A tyrosine on a short loop sits at the center of this site on a DUF2293 domain-containing protein from Hyphomicrobiales, flanked by helices bearing acidic and hydrophobic side chains.

Target sequence: MATERQRAIDRAMRATTPRIPYLDAETVRSAARSRHLRTVGPDQAFWLAAIAHIRHSYTDYDQLRDEGYDRDAALYFILDAINDVLDRWGSTRRLDSYPEAESEDGVPPPSVRSLGA

Starting minibinder, 93 residues: SLGRRALKQLRASLLDAVRAIIRSFKASGSTDTEPPIRAFERARDAALAAVERSIASLSEAERREVRRKAREVVRISRSAFAKLLEKTLRAMQ

Computed backbone of the complex, before any changes:
Amino acid sequence: MATERQRAIDRAMRATTPRIPYLDAETVRSAARSRHLRTVGPDQAFWLAAIAHIRHSYTDYDQLRDEGYDRDAALYFILDAINDVLDRWGSTRRLDSYPEAESEDGVPPPSVRSLGA
Amino acid sequence: SLGRRALKQLRASLLDAVRAIIRSFKASGSTDTEPPIRAFERARDAALAAVERSIASLSEAERREVRRKAREVVRISRSAFAKLLEKTLRAMQ
């Protein structure tokens, strides 16, 4: 039985990444419902789950970390790969930079848009 | 666009170079950082030359914009390389 939160995550997915492939959508939907993402709103839970999924499934991120690159360097080098996937999914959003304060679980800091006004 | 593709190729080329240089440095067993630094500089120059060839058909205004962005890519890549080189050196000592 779908909860209101689950429906909100599905709406965010359809609105943000309308061309997401079925198997990726299933993975992101499941990850967005994880316990550690319940502390943020459903739109943000979707986004963080989507970015984490792309990072681990479609980029060399884990390989770069194993090679000794720190988190900031690894994220810098894979940014294009993340955005290429988002483009294929028809995304209305892009990942412009990876904030230094963001944890490995993908919880972002406050919006950089408000900081750059 | 040609500009965006050139910048993506630049980032990819520099990543490939940094990975290869650090791998070679680790395998060398040497703590002399001059050879990996020189290797990065050569890769940077070659990758920038490739960018220039890729954008030759663009307007001067477009070429200036790509060059500005390319300098930023190089600065960030150099910073990442320097940190990783230092980390690798510390692990050897």

The binder approached that tyrosine, Tyr69, with its first and third helices. All structures and binding effects described here were computed with a model, not measured.

## Design 1: Leu84→Phe

Leu84→Phe was predicted to bind more weakly than the start. In helix 3, the leucine had rested against target Gly68 and Tyr69, whereas phenylalanine touched only Tyr69. Binder Arg19 also lost its contacts with target Asp60 and Leu64, suggesting that the ring disturbed the wider fit.

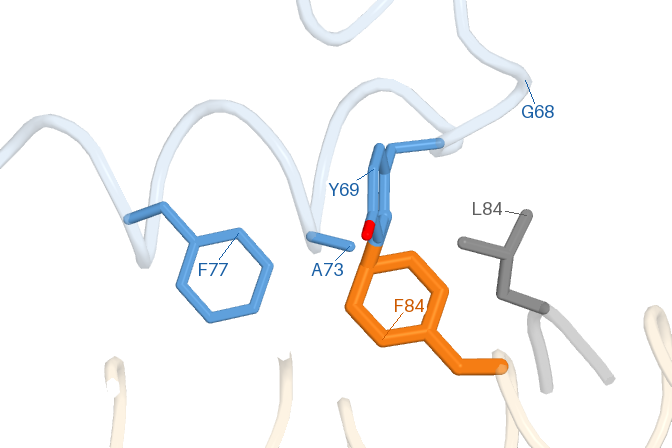
Leu84→Phe, with the old side chain in gray, the new one in orange, and target Gly68, Tyr69, Ala73 and Phe77 in blue. Throughout, dashed lines are the polar contacts of just the one model drawn; only those that persist from model to model count as bonds in the text.

## Design 2: Leu15→Asn + Arg19→Phe

With Leu15→Asn + Arg19→Phe, predicted affinity was far lower. In helix 1, Leu15 had touched target Phe77, while Arg19 had formed salt bridges with target Asp60 and Glu67. The model could not place this variant reliably, and losing either the hydrophobic contact or the charge might have been responsible.

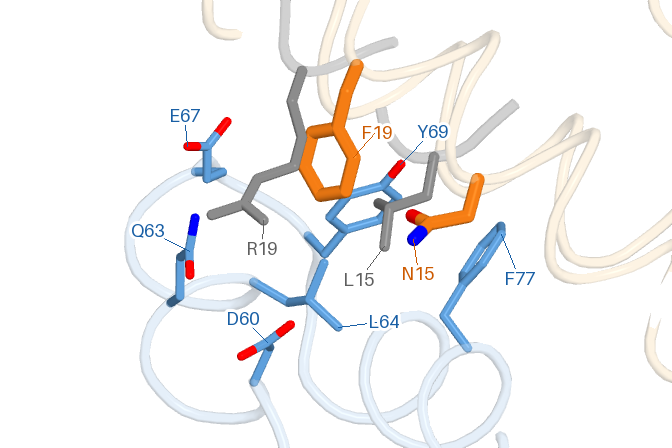
Leu15→Asn + Arg19→Phe beside target Asp60, Leu64, Glu67, Tyr69 and Phe77.

## Design 3: Lys8→Arg

Lys8→Arg left predicted affinity essentially unchanged. Both positive side chains lay against target Asp80 and paired with Asp84, so either seemed to suit this acidic patch. Lysine stayed.

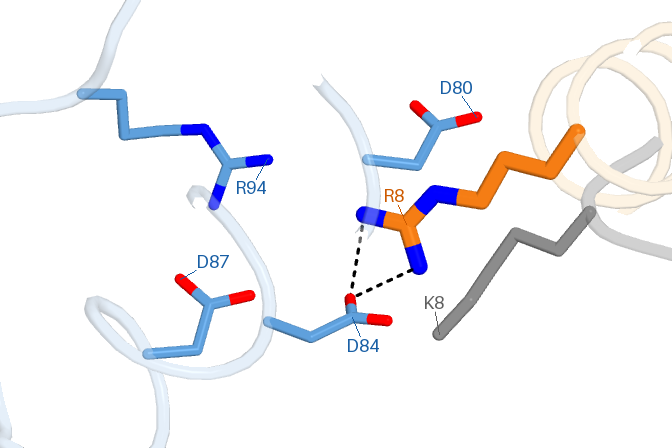
Lys8→Arg with target Asp80, Asp84, Asp87 and Arg94.

## Design 4: Arg19→Tyr + Leu84→Ala

Arg19→Tyr + Leu84→Ala was far inferior to the start by the score. It removed the charge facing target Asp60 and Glu67 and shortened the side chain covering the loop. No dependable pose emerged, and the pair alone could not separate these effects.

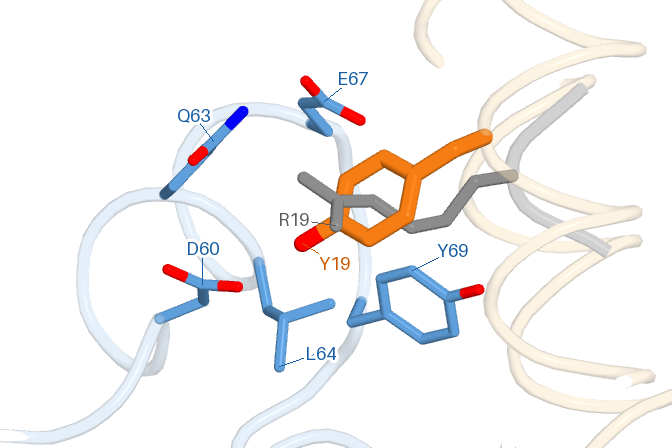
Arg19→Tyr with target Asp60, Gln63, Leu64, Glu67 and Tyr69.

## Design 5: Lys8→Ala + Leu15→Tyr

By the model, Lys8→Ala + Leu15→Tyr was less likely to bind. Alanine could not keep the salt bridge to target Asp84, and tyrosine may have crowded target Phe77, although the pose was too uncertain to check.

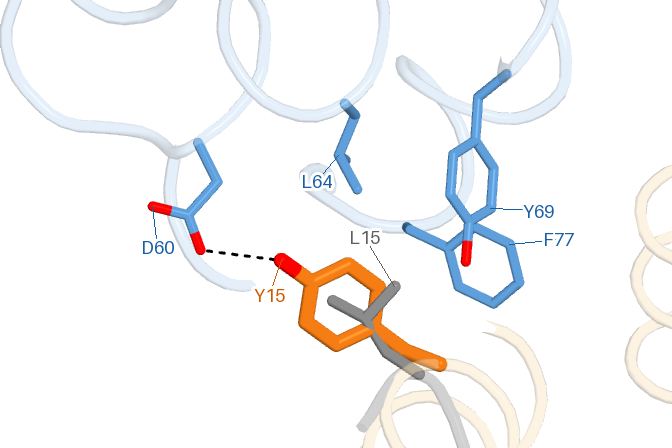
Leu15→Tyr near target Asp60, Leu64, Tyr69 and Phe77.

## Design 6: Arg19→Tyr

Arg19→Tyr alone was predicted to bind far more weakly. Besides its salt bridges, arginine had lain against target Leu64 and Tyr69 and made a backbone hydrogen bond to the latter. The variant had no reliable pose, but a neutral ring probably could not satisfy the nearby acids. This mutation was enough to account for a loss like that of design 4.

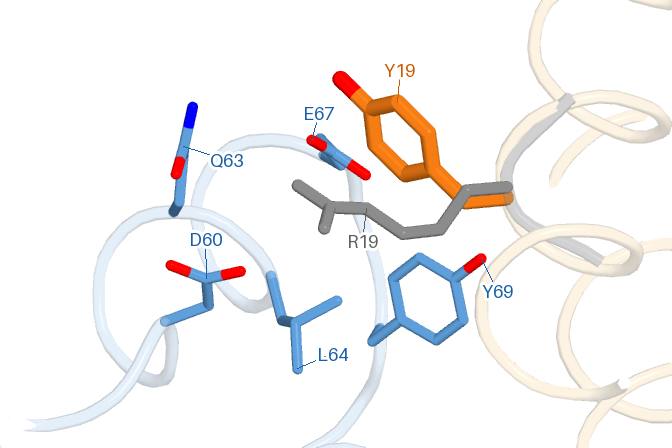
Arg19→Tyr laid onto the earlier design's pose, with target Asp60, Leu64, Glu67 and Tyr69.

## Design 7: Arg11→Lys

Arg11→Lys was predicted to bind more tightly than the start and became the running best. This helix 1 position kept its salt bridge with target Asp80 and its contact with Tyr76, and now also reached Phe77. The slimmer lysine may have fitted better beside the rings while supplying the same charge.

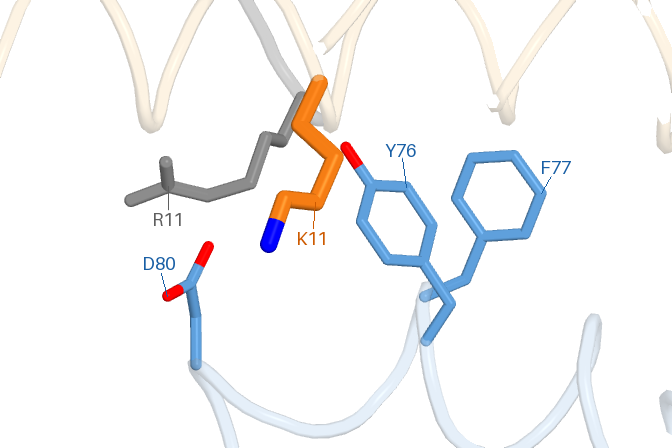
Arg11→Lys beside target Tyr76, Phe77 and Asp80.

## Design 8: Ser77→Leu

Adding Ser77→Leu to the running best lowered predicted affinity. The helix 3 serine had only grazed target Tyr76 and Phe77. Leucine settled against Phe77, but binder Lys11 lost its contact with that ring, so the branched side chain may have displaced a useful neighbor.

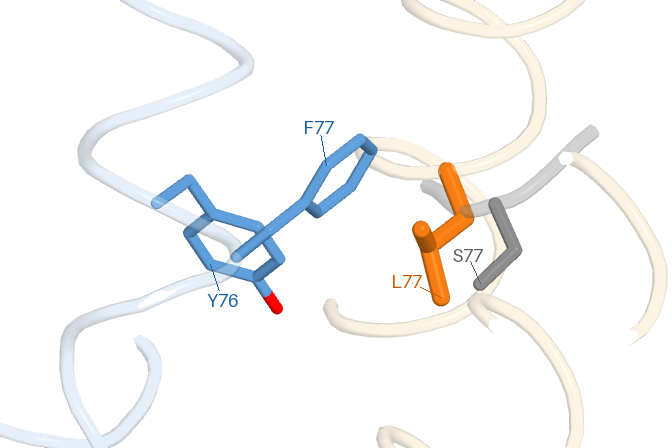
Binder Ser77→Leu with target Tyr76 and Phe77.

## Design 9: Leu15→Val + Arg19→Gln

The model rated Leu15→Val + Arg19→Gln far less likely to bind. It found no convincing pose, leaving only chemical inference: valine offered less reach toward target Tyr69 and Phe77, and glutamine, though polar, had no charge for target Asp60 and Glu67.

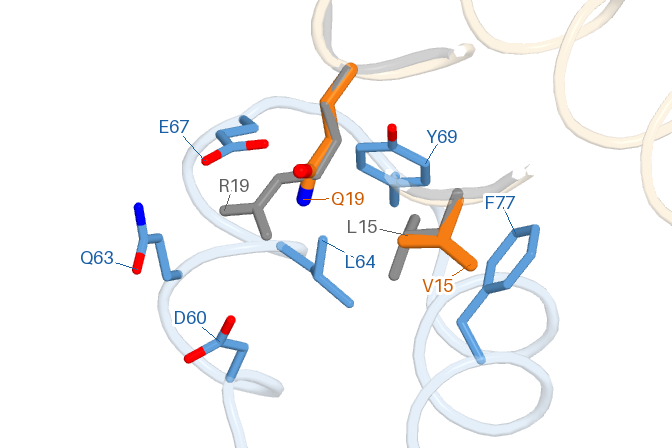
Leu15→Val + Arg19→Gln laid onto the earlier design's pose, with target Asp60, Glu67, Tyr69 and Phe77.

## Design 10: Arg19→Ala + Leu84→Phe

For Arg19→Ala + Leu84→Phe, predicted affinity was much lower than for the running best. Alanine removed the side chain that bridged the target's acids, and phenylalanine had already been unfavorable alone. Both may have contributed, though the binder's placement was uncertain.

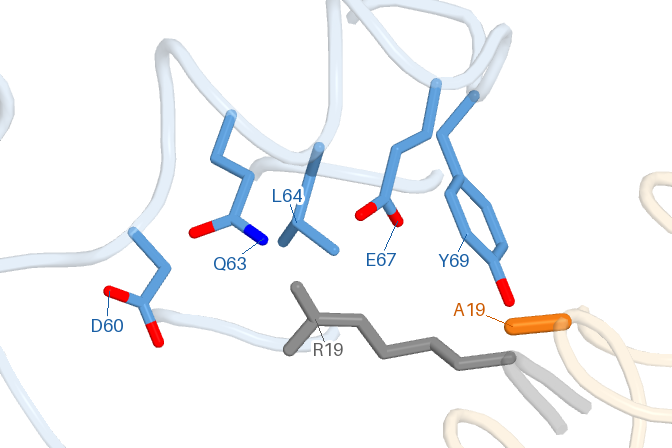
Arg19→Ala near target Asp60, Leu64, Glu67 and Tyr69.

## Design 11: Val18→Gln + Ala82→Leu

Val18→Gln + Ala82→Leu was far superior by the score, and both mutations joined Lys11 in the running best. Glutamine, in helix 1, kept valine's packing against target Tyr69 and added a hydrogen bond to it. Meanwhile, Tyr69 lost its contact with binder Leu15 and its backbone hydrogen bond with binder Arg19. Position 82, in helix 3, had no lasting target contact before or after. The new hydrogen bond was a plausible cause, but an indirect effect of Leu82 could not be excluded.

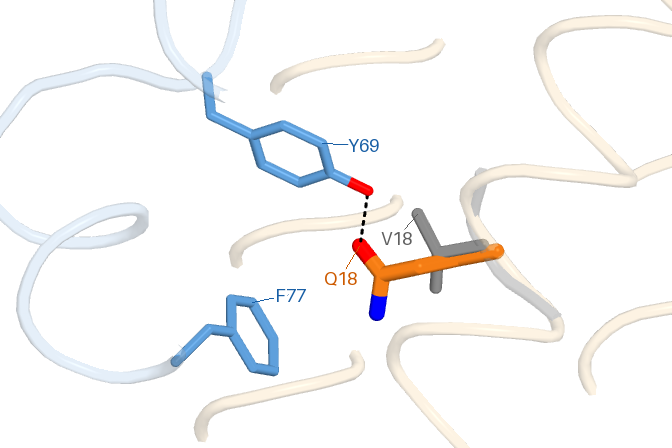
Val18→Gln beside target Tyr69 and Phe77.

## Design 12: Ser77→Met

Ser77→Met was about level with the running best by the score and was not kept. Serine by now touched target Phe77, and methionine reached Tyr76 as well. Its flexible chain may have been easier to accommodate than leucine, but the extra contact brought no predicted gain.

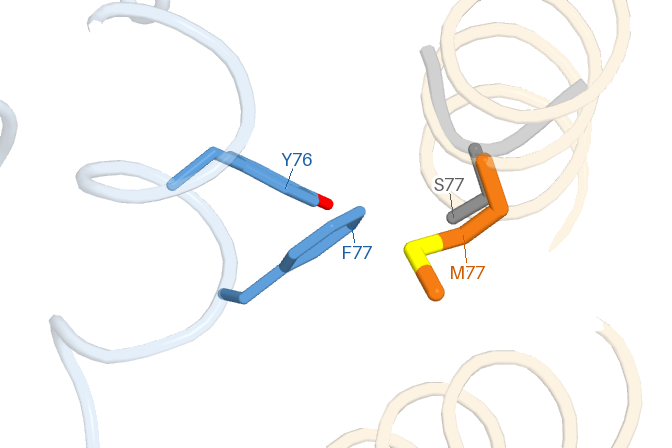
Binder Ser77→Met with target Tyr76 and Phe77.

## Design 13: Leu84→Trp

Leu84→Trp was predicted to bind more weakly. Tryptophan kept the loop contacts, touched target Glu67 and hydrogen-bonded to its backbone. Binder Lys83 also paired with target Asp70, and binder Leu15 regained Tyr69. However, binder Lys11 lost a hydrogen bond to the backbone of target Tyr76, while binder Arg19 and Ser77 came away from target Tyr69 and Phe77, respectively. Those losses apparently outweighed the gains.

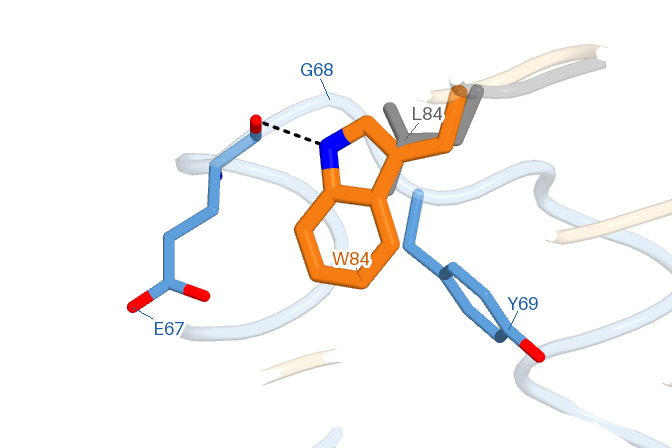
Leu84→Trp beside target Glu67, Gly68 and Tyr69.

## Design 14: Gln18→Leu + Leu84→Tyr

Gln18→Leu + Leu84→Tyr gave far lower predicted affinity. Leu18 lay against target Tyr69 and Phe77 but could not make glutamine's hydrogen bond, a possible reason for the drop. Tyr84 still covered the loop, and binder Lys83 gained a salt bridge with target Asp70.

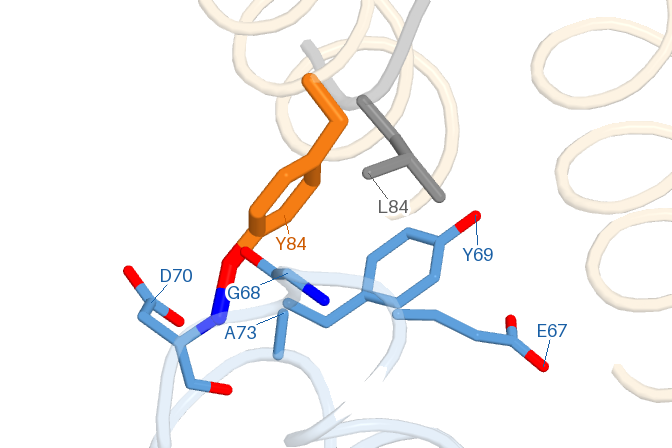
Leu84→Tyr with target Glu67, Gly68, Tyr69, Asp70 and Ala73.

## Design 15: Arg19→Tyr

Made in the current running best, Arg19→Tyr was far inferior by the score. The ring leaned on target Glu67, but the salt bridges and the packing against Leu64 and Tyr69 were gone. New loop contacts from binder Leu15 and Lys87 did not compensate, again pointing to a need for arginine's charge and reach.

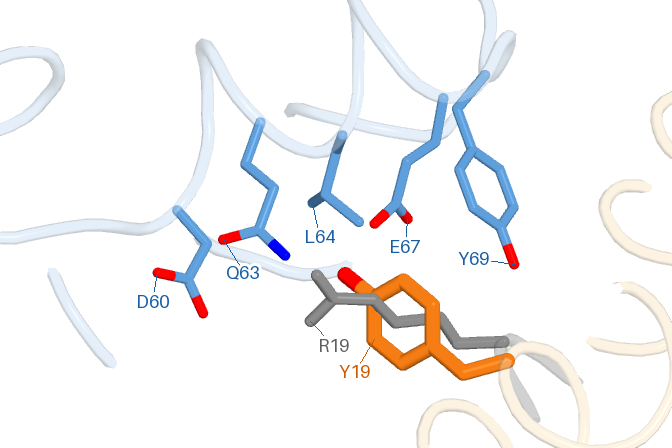
Arg19→Tyr among target Asp60, Gln63, Leu64, Glu67 and Tyr69.

## Design 16: Leu84→Tyr

Leu84→Tyr alone was less likely to bind, by the model. Tyrosine kept leucine's contacts, touched target Glu67 and hydrogen-bonded to its backbone, while binder Leu15 regained target Tyr69. These contacts did not explain the decline. It was smaller than in design 14, suggesting that Gln18→Leu had carried its own cost.

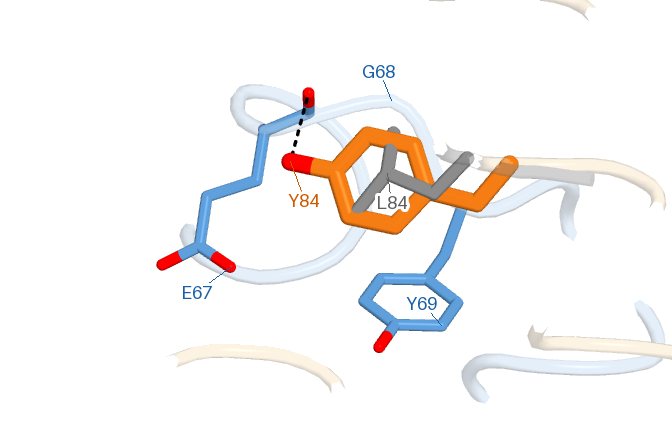
Leu84→Tyr beside target Glu67, Gly68 and Tyr69.

## The overall best and what the target favored

Design 11, carrying Arg11→Lys + Val18→Gln + Ala82→Leu, was the overall best. It had a confidently modeled interface and was predicted to bind far more tightly than the start.

Final sequence: SLGRRALKQLKASLLDAQRAIIRSFKASGSTDTEPPIRAFERARDAALAAVERSIASLSEAERREVRRKAREVVRISRSAFLKLLEKTLRAMQ

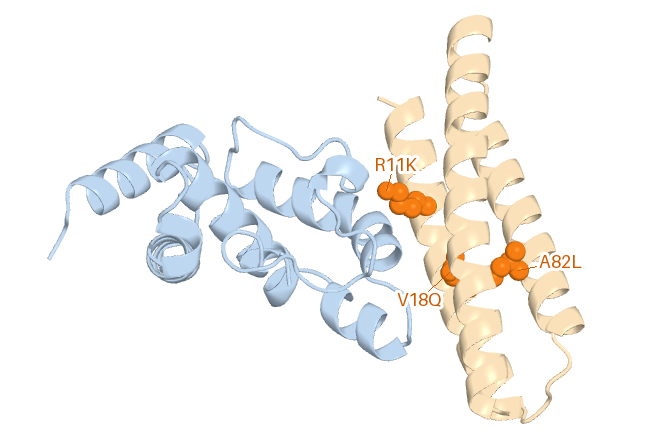
The final complex, with the target in pale blue, the binder in pale orange, and side chains that differ from the start as orange spheres.

Along binder helix 1, the predictions favored positive side chains facing the target's acids: Arg19 for Asp60 and Glu67, lysine over arginine at 11 for Asp80 and the nearby rings, and either at 8 for Asp84. They also favored a hydrogen-bonding glutamine at 18 beside target Tyr69, though its gain was seen only together with Leu82. Binder Leu15 covered target Leu64 and Phe77, but was never varied alone.

On helix 3, the predictions favored leucine at 84 against the target's loop, and a small serine sufficed at 77. Binder Ile76, Ala80 and Lys87 completed the interface but went untested. The changes to avoid, by the model, were replacing Arg19, putting an aromatic ring at 84 and putting leucine at 77.